Our target is a GyrI-like small molecule binding domain-containing protein from Chitinophagaceae. The site we are looking at combines a helical surface, a patch of hydrophobic side chains and a long loop rich in charged residues.

Here is the target sequence: MNYKRIPYAKFLILPLIITISACNNAGDIKTNGKIKSDTVVKTAIKREEPAITKKAPVINITDTISIKQIVLCIKDSAKTSDRIANKLGQIYGVKLAAIIKKNKLKITGVPMAWYKSQKAPFFFEAGLPIDKKPARLPSGTSIKQIGQDSVVVAHFYGPYDLTGQAYTALQDWMKDHKKKAIQPPYEVYVDDPMDKNGKLKDPYKVRTDIIFTWR

And here is the starting binder, a nanobody: QVQLQESGGGLVQTGGSLRLSCKASGRDSGIYAMAWSRQAPGKQREFVASIRWIDGKAYYSGSVKGRFTVSRDNAKETVYLQMNDLKPEDSAVYYCAAVGFLSAYSGSGEYNYWGRGTQVTVSS

The predicted pose of the binder on its target:
């Protein structure tokens, strides 16, 4: 199975996060950010610039065997890549949280997402690891039992919008080692982006794992 | 788009209590965390408390720990701040903030959405 669709995943991740804060009630904060210069002739050139204006992410590639997990998932879709983030947040923070509580399950790991579609409309599954398989599958959910598969993992440290570089590195690794992916890639949001004081961390200290399964 | 609406501010005597609420509205907010910050006249805005949405883990600044409690109602997309044993130095405009799921991983260090604030005044 080839992962030529990975480019779409990179596109998916394209910074919807261009929260350019332009939306601002932030108008207030303008005072803050404004000192940031406009010496750049075209500020707009800007934020989508090549990695030269952002520090390069740290990407460590490791091949290993995946760990067994039972993952409770909800499938969803989005018309645009920027809507994926909103839907992930709703799935993890509202839908799965409620289902897990109602069914007396425990969350045993960090959020995970599988990306099945590389172009609009985008199809994905968002999941949380749980302690046990429920006796009856909760409505609107599915169970993934994963683990004991050969995987190649990119340990990614950097702003999420740079994750395309990790997908490229994984594709190159697969090609160089003559491996074929057998499933869509998935992401594991390993590190909590909040520090012990509840402040958002430097993204270059926040780990996301991107995982290709091969045979 | 997410809109944040604070309520519950007011005038209270030293030692008293207030409960603030902040409701997130709009389609598919996708919240990762919500927070309370405050700003007194002539001072910079400071962190008060935050809560992670998925599991309700709460964080507090040292100045309010033990006196303030943050909580949330996932279904109502509402965060609360219970403020007990209020002191004059707690007087400020209290702002609600929220950050979306992938935005928290993108590393602006900033919450994406901010409310207009609610005034809390603690009289001697």
């Amino acid at each position: 199975m080839n992962y030529k669709r990975i480019p779409y995943a990179k596109f998916l991740i394209l910074p919807l996060i261009i929260t350019i804060s332009a939306c601002n009630n932030a108008g207030d904060i303008k005072t803050n950010g404004k000192i940031k210069s406009d010496t750049v002739v075209k500020t707009a050139i800007k934020r989508e610039e090549p990695a030269i204006t952002k520090k390069a992410p740290v990407i460590n590639i490791t091949d290993t065997i995946s760990i067994k997990q039972i993952v409770l998932c909800i499938k969803d879709s989005a018309k645009t890549s920027d809507r994926i983030a909103n839907k992930l947040g709703q799935i993890y923070g509202v839908k799965l949280a409620a289902i897990i509580k109602k069914n007396k399950l425990k969350i045993t790991g960090v959020p995970m997402a599988w990306y099945k579609s590389q172009k609009a409309p985008f199809f994905f599954e968002a999941g949380l690891p749980i302690d046990k398989k429920p006796a009856r599958l909760p409505s609107g959910t599915s169970i993934k039992q994963i683990g004991q598969d050969s995987v190649v993992v990119a340990h990614f440290y950097g702003p999420y919008d740079l994750t395309g570089q990790a997908y490229t590195a994984l594709q190159d690794w697969m090609k160089d080692h003559k491996k074929k992916a057998i499933q869509p890639p998935y992401e594991v949001y390993v590190d909590d982006p909040m520090d012990k004081n509840g402040k958002l961390k430097d993204p270059y200290k926040v780990r996301t794992d991107i995982i290709f399964t091969w045979r | 788009q997410v809109q944040l609406q604070e309520s519950g501010g007011g005038l209270v005597q030293t030692g008293g209590s207030l409960r603030l609420s902040c409701k997130a509205s709009g389609r598919d907010s996708g919240i990762y965390a919500m927070a309370w910050s405050r700003q007194a006249p002539g001072k910079q805005r400071e962190f008060v408390a935050s809560i992670r949405w998925i599991d309700g883990k709460a964080y507090y600044s040292g100045s309010v720990k033990g006196r303030f409690t943050v909580s949330r109602d996932n279904a109502k997309e509402t965060v609360y701040l219970q403020m007990n044993d209020l002191k004059p130095e707690d007087s400020a405009v209290y702002y609600c903030a929220a950050v979306g799921f992938l935005s928290a991983y993108s590393g602006s260090g900033e919450y994406n959405y901010w409310g207009r604030g609610t005034q809390v005044t603690v009289s001697s």

Residues are numbered sequentially along each chain, without an antibody numbering scheme. Nothing here is measured: both the structures and the effects on binding are computational predictions.

At the outset, the binder's CDR3 rests F101 and L102 on the patch around target L88, Y92, Y160 and Y189. CDR1 reaches the helix carrying target R83 and Q90, while binder Y32, R52 and Y59 meet the long loop between D192 and G198. This design is our baseline until a candidate improves on it.

We begin with D28Y and S29T in CDR1, and the modelled interaction is essentially unchanged. Binder D28 gives up its salt bridge with target R83, and S29 its hydrogen bond to Q90. The pose shifts, leaving both new side chains just brushing target N86. Those polar contacts look dispensable, and we keep the baseline.

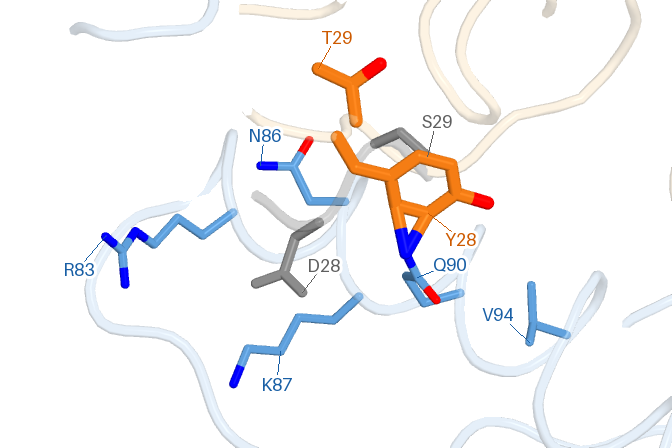
D28Y and S29T near target R83, N86 and Q90, with old side chains in gray, new ones in orange and target residues in blue. Only one of the repeated predictions is pictured each time, with dashes for its possible hydrogen bonds; the discussion ignores those that don't recur across predictions.

With D28N alone, the modelled interaction again holds level. Removing the charge removes the bridge to target R83, but in a shifted pose the asparagine lies against N86, with a backbone hydrogen bond. One polar contact may be standing in for another. The baseline stays.

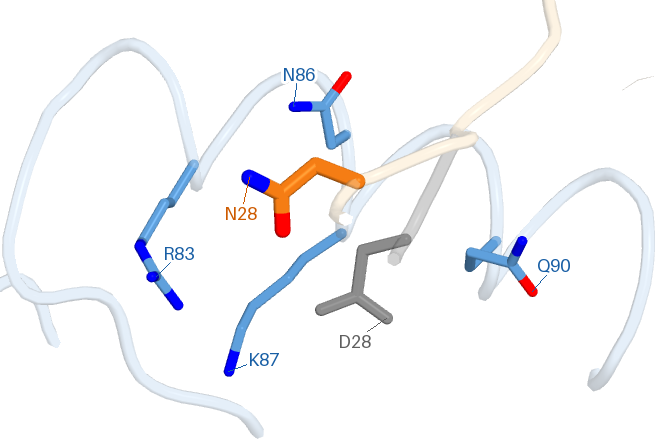
D28N with target R83, N86, K87 and Q90.

Now take A33Y, also in CDR1. The modelled interaction gets stronger. Alanine touched only target M194; tyrosine keeps that contact, lies against D192 and hydrogen-bonds to it, while binder Y32 loses its own bond to D192. As the pose adjusts, binder F47 gains contact with target G198, and Y111 with M194. A ring with a hydroxyl plausibly suits this spot, where a methionine sits close to an acid. A33Y joins the baseline.

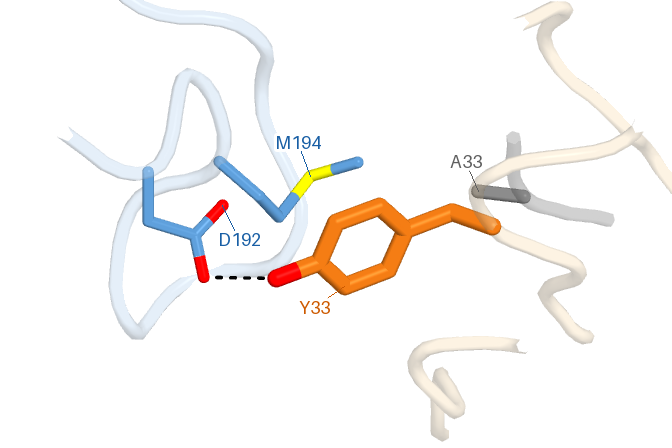
A33Y with target D192 and M194.

The next candidate combines G56E in CDR2 with L102F and Y105F in CDR3, and the modelled interaction gets weaker. Position 56 makes no lasting contact either way. F102 keeps the leucine's partners and adds target I84. F105 still covers target Y189, P193 and V206, but the hydroxyl is gone, as are hydrogen bonds to the backbone of D191 and Y160. Binder F101 also loses target P111, so crowding by the larger F102 is possible. We cannot separate these effects, and none of the mutations is kept.

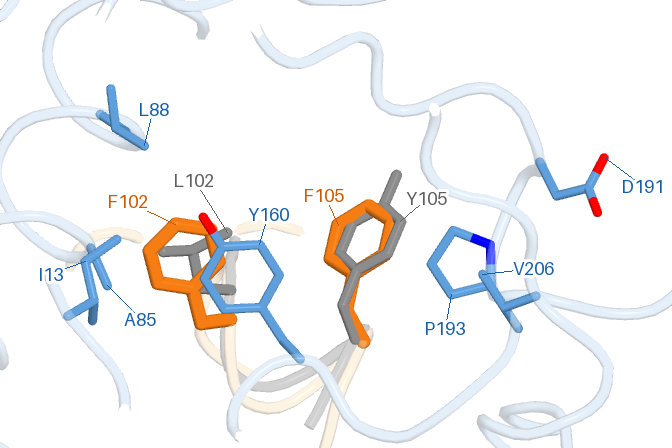
Y105F and L102F with target A85, L88, Y160, D191, P193 and V206.

We return to D28N, now alongside Y33, and see no real change in the modelled interaction. The aspartate bridged to target R83 and leaned on N86; the asparagine only skims these two and Q90. Even without a replacement bond, the salt bridge seems to count for little. The baseline retains D28.

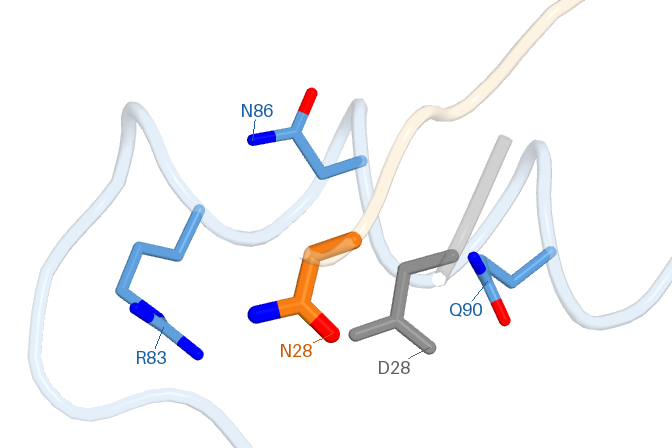
D28N with target R83, N86 and Q90.

What about S29H and G30Q in CDR1, together with F101S in CDR3? The modelled interaction becomes far weaker. No reliable pose emerges, so we can only reason from the old contacts. Binder S29 bonded to target Q90, G30 lay close to the helix, and F101 nestled against L88, Y92, P111 and Y189. Serine would leave that hydrophobic patch poorly covered, and glutamine might not fit where glycine sat. We discard the candidate.

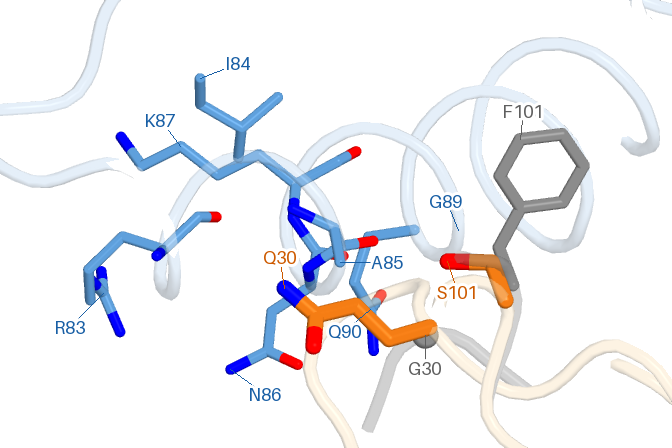
F101S and G30Q, laid onto the earlier design's pose, with target residues including N86, G89 and Q90.

Pairing G30I with F101W makes the modelled interaction much weaker too, again without a trustworthy pose. Position 101 stays aromatic this time, but tryptophan may be too bulky for the space among target L88, Y92 and Y189. Alternatively, position 30 may have little room for a side chain beside target G89. Both candidates change both positions, so either could be responsible, and the baseline stands.

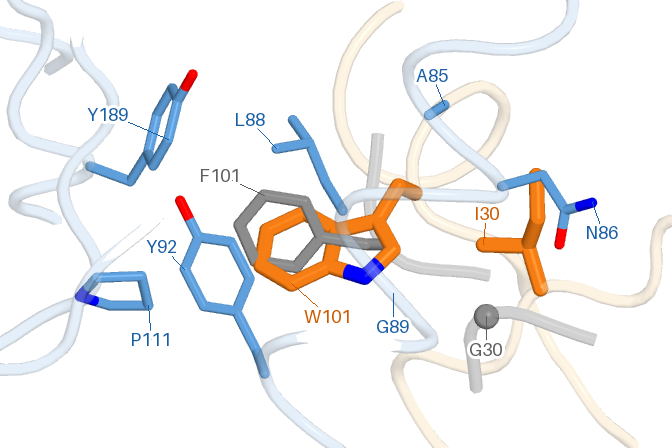
F101W and G30I with target N86, L88, G89, Y92, P111 and Y189.

Next come Y32N, S50N and V99N, one in each CDR, and the modelled interaction weakens sharply. Binder position 32 loses its hold on target P193, and the pose moves. N50 only grazes target M194, D195 and G198, while N99 grazes L200 and no longer reaches M194. Replacing two hydrophobic side chains with amides may undermine the surface that supports this loop, though the individual effects are unresolved. We leave these out.

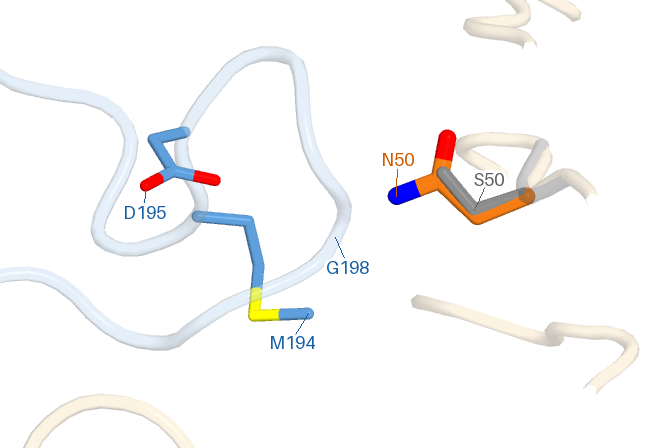
S50N with target M194, D195 and G198, the old binder laid onto the new pose.

For D28H in CDR1 with A104D and Y105I in CDR3, the modelled interaction stays about where it was. H28 lacks the bridge to target R83, and position 104 moves from target P193 to L200. Isoleucine at 105 loses the tyrosine's hydrogen bonds and packing, merely brushing target P159 and P203. The contacts do not explain why so much can go at so little cost, and they caution us against calling Y105 essential. The baseline is unchanged.

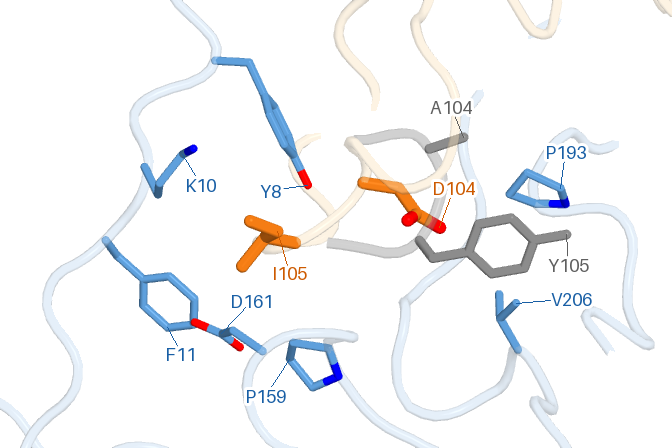
Y105I and A104D with target residues including P159, P193 and V206, the old binder laid onto the new pose.

I31P and Y33K in CDR1, plus I54V in CDR2, leave the modelled interaction far weaker. Proline skims target G89 as isoleucine did, but may constrain CDR1. K33 keeps target M194 yet loses D192, despite their opposite charges; in the shifted pose, binder Y32 bonds to D192 instead. The shorter V54 keeps target Y92 but loses L128. Losing Y33 is a reasonable suspect, given its earlier benefit, although it is not isolated here. None of these carries forward.

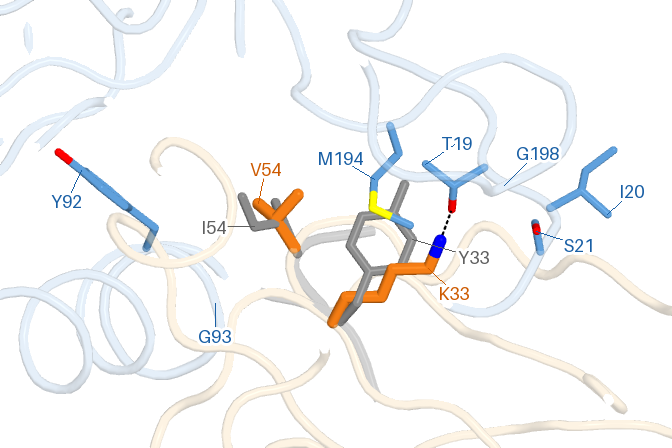
I54V and Y33K with target residues including Y92, G93, M194 and G198, the old binder laid onto the new pose.

Then we have W53A in CDR2 with G100N in CDR3, which strengthens the modelled interaction. Alanine still touches target G93, suggesting that the large ring is unnecessary there. Where glycine made no lasting contact, N100 offers an amide that hydrogen-bonds to target N86. Nearby, binder I54 trades target Y92 for I107, and Y33 takes over P193 from Y32. Either the reduced bulk or the new bond could help, and both mutations enter the baseline.

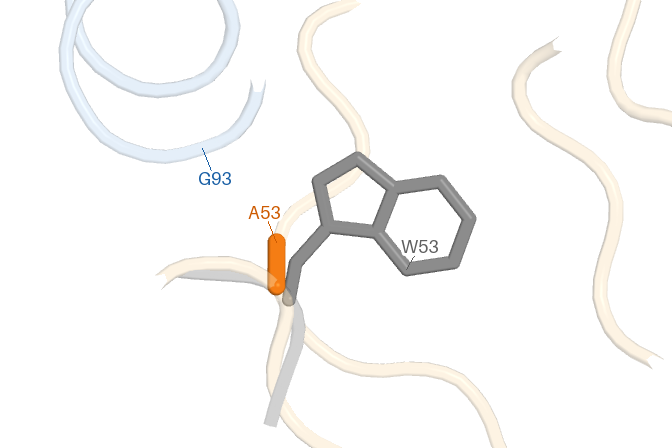
W53A with target G93, the old binder laid onto the new pose.

Y113I, at the end of CDR3, makes no appreciable difference to the modelled interaction. Neither side chain holds a steady contact with the target, which probably explains the indifference. We keep the tyrosine.

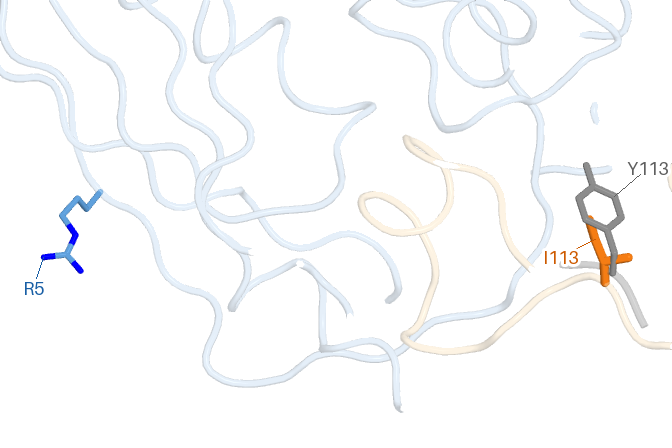
Y113I with target R5.

Under Y32L in CDR1, the modelled interaction is also much the same. The tyrosine was touching target G93, whereas leucine settles on P193 as binder Y33 leaves it. A hydrophobic side chain without a ring or hydroxyl appears sufficient here. The baseline keeps Y32.

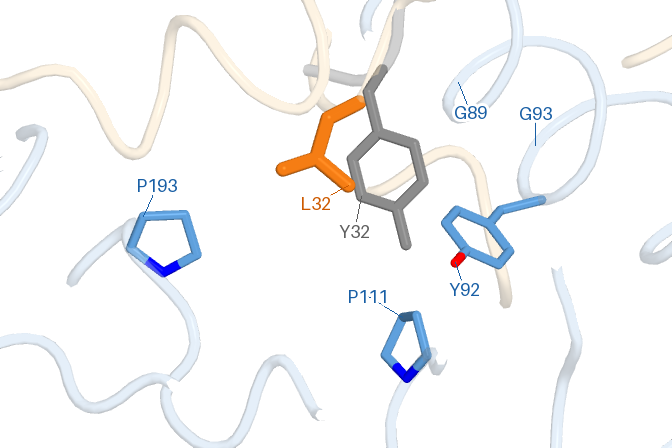
Y32L with target G89, Y92, G93, P111 and P193.

Consider Y111E in CDR3: the modelled interaction gets very much weaker. The tyrosine lay against target M194 and hydrogen-bonded to the backbone of G198. Glutamate makes no lasting contact, and the pose shifts. This single mutation suggests that the ring helps secure the long loop, since a shorter, charged side chain is a poor partner for methionine and a backbone carbonyl. Y111 stays.

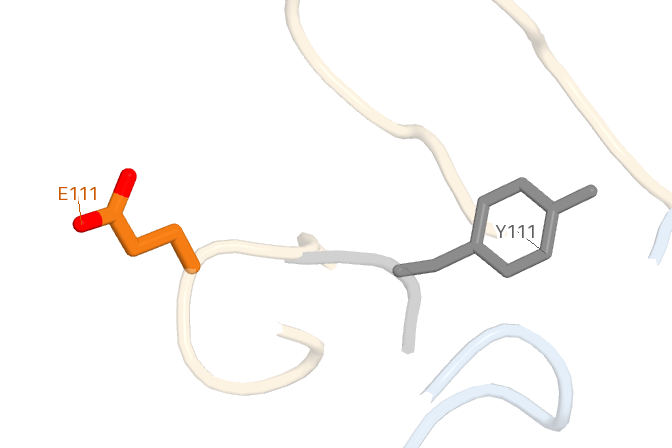
Y111E, with the old binder laid onto the new pose and no target residue near enough to draw.

With S50Q, A58T and Y59Q in CDR2, the modelled interaction grows stronger. Serine only skimmed target M194 and G198, but the longer Q50 hydrogen-bonds to the backbone of D195. Position 58 remains out of contact, and Q59 lies against target K196 as tyrosine did. Binder G109 also gains a backbone-to-backbone hydrogen bond with target L200. Glutamine's reach may matter, since asparagine at 50 only grazed this loop, but neither was tried alone. All three mutations join the baseline.

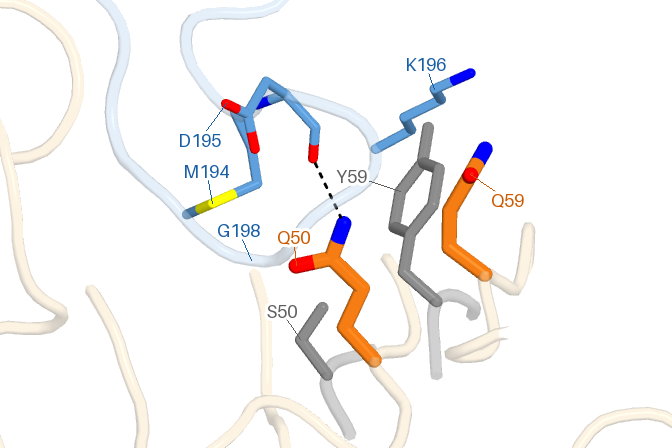
S50Q and Y59Q with target M194, D195, K196 and G198.

That gives us the best design overall, carrying A33Y, S50Q, W53A, A58T, Y59Q and G100N. Its modelled interaction is far stronger than the starting design's, and its interface is predicted with confidence.

Here is its sequence: QVQLQESGGGLVQTGGSLRLSCKASGRDSGIYYMAWSRQAPGKQREFVAQIRAIDGKTQYSGSVKGRFTVSRDNAKETVYLQMNDLKPEDSAVYYCAAVNFLSAYSGSGEYNYWGRGTQVTVSS

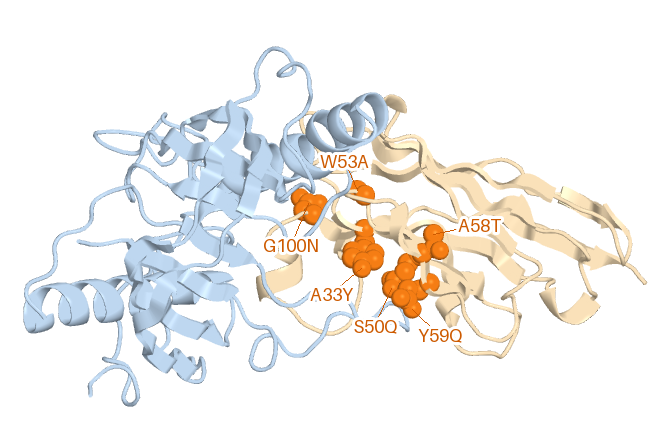
The final complex, with the target in pale blue, the binder in pale orange and side chains that differ from the start as orange spheres.

So what does this target want? The predictions most clearly favor a close grip on its loop from D192 to L200, with tyrosines at binder positions 33 and 111 against M194, and Y33 bonding to D192 alongside the salt bridge from R52. They also favor, as parts of combined changes, a glutamine at 50 that reaches the loop's backbone, and a small residue at 53 with asparagine at 100. Binder F101 and L102 cover the hydrophobic patch throughout the improving designs, and I54 adds packing against target Y92 and L128.

The predictions leave latitude at binder positions 28 and 113, and accept leucine at 32. They argue against glutamate at 111, against changing G30 and F101 together, and against the combinations that put asparagine at 32, 50 and 99 or lysine at 33. Above all, they favor side chains that pair packing with hydrogen bonding at the target's long loop, while the salt bridge to target R83 appears optional.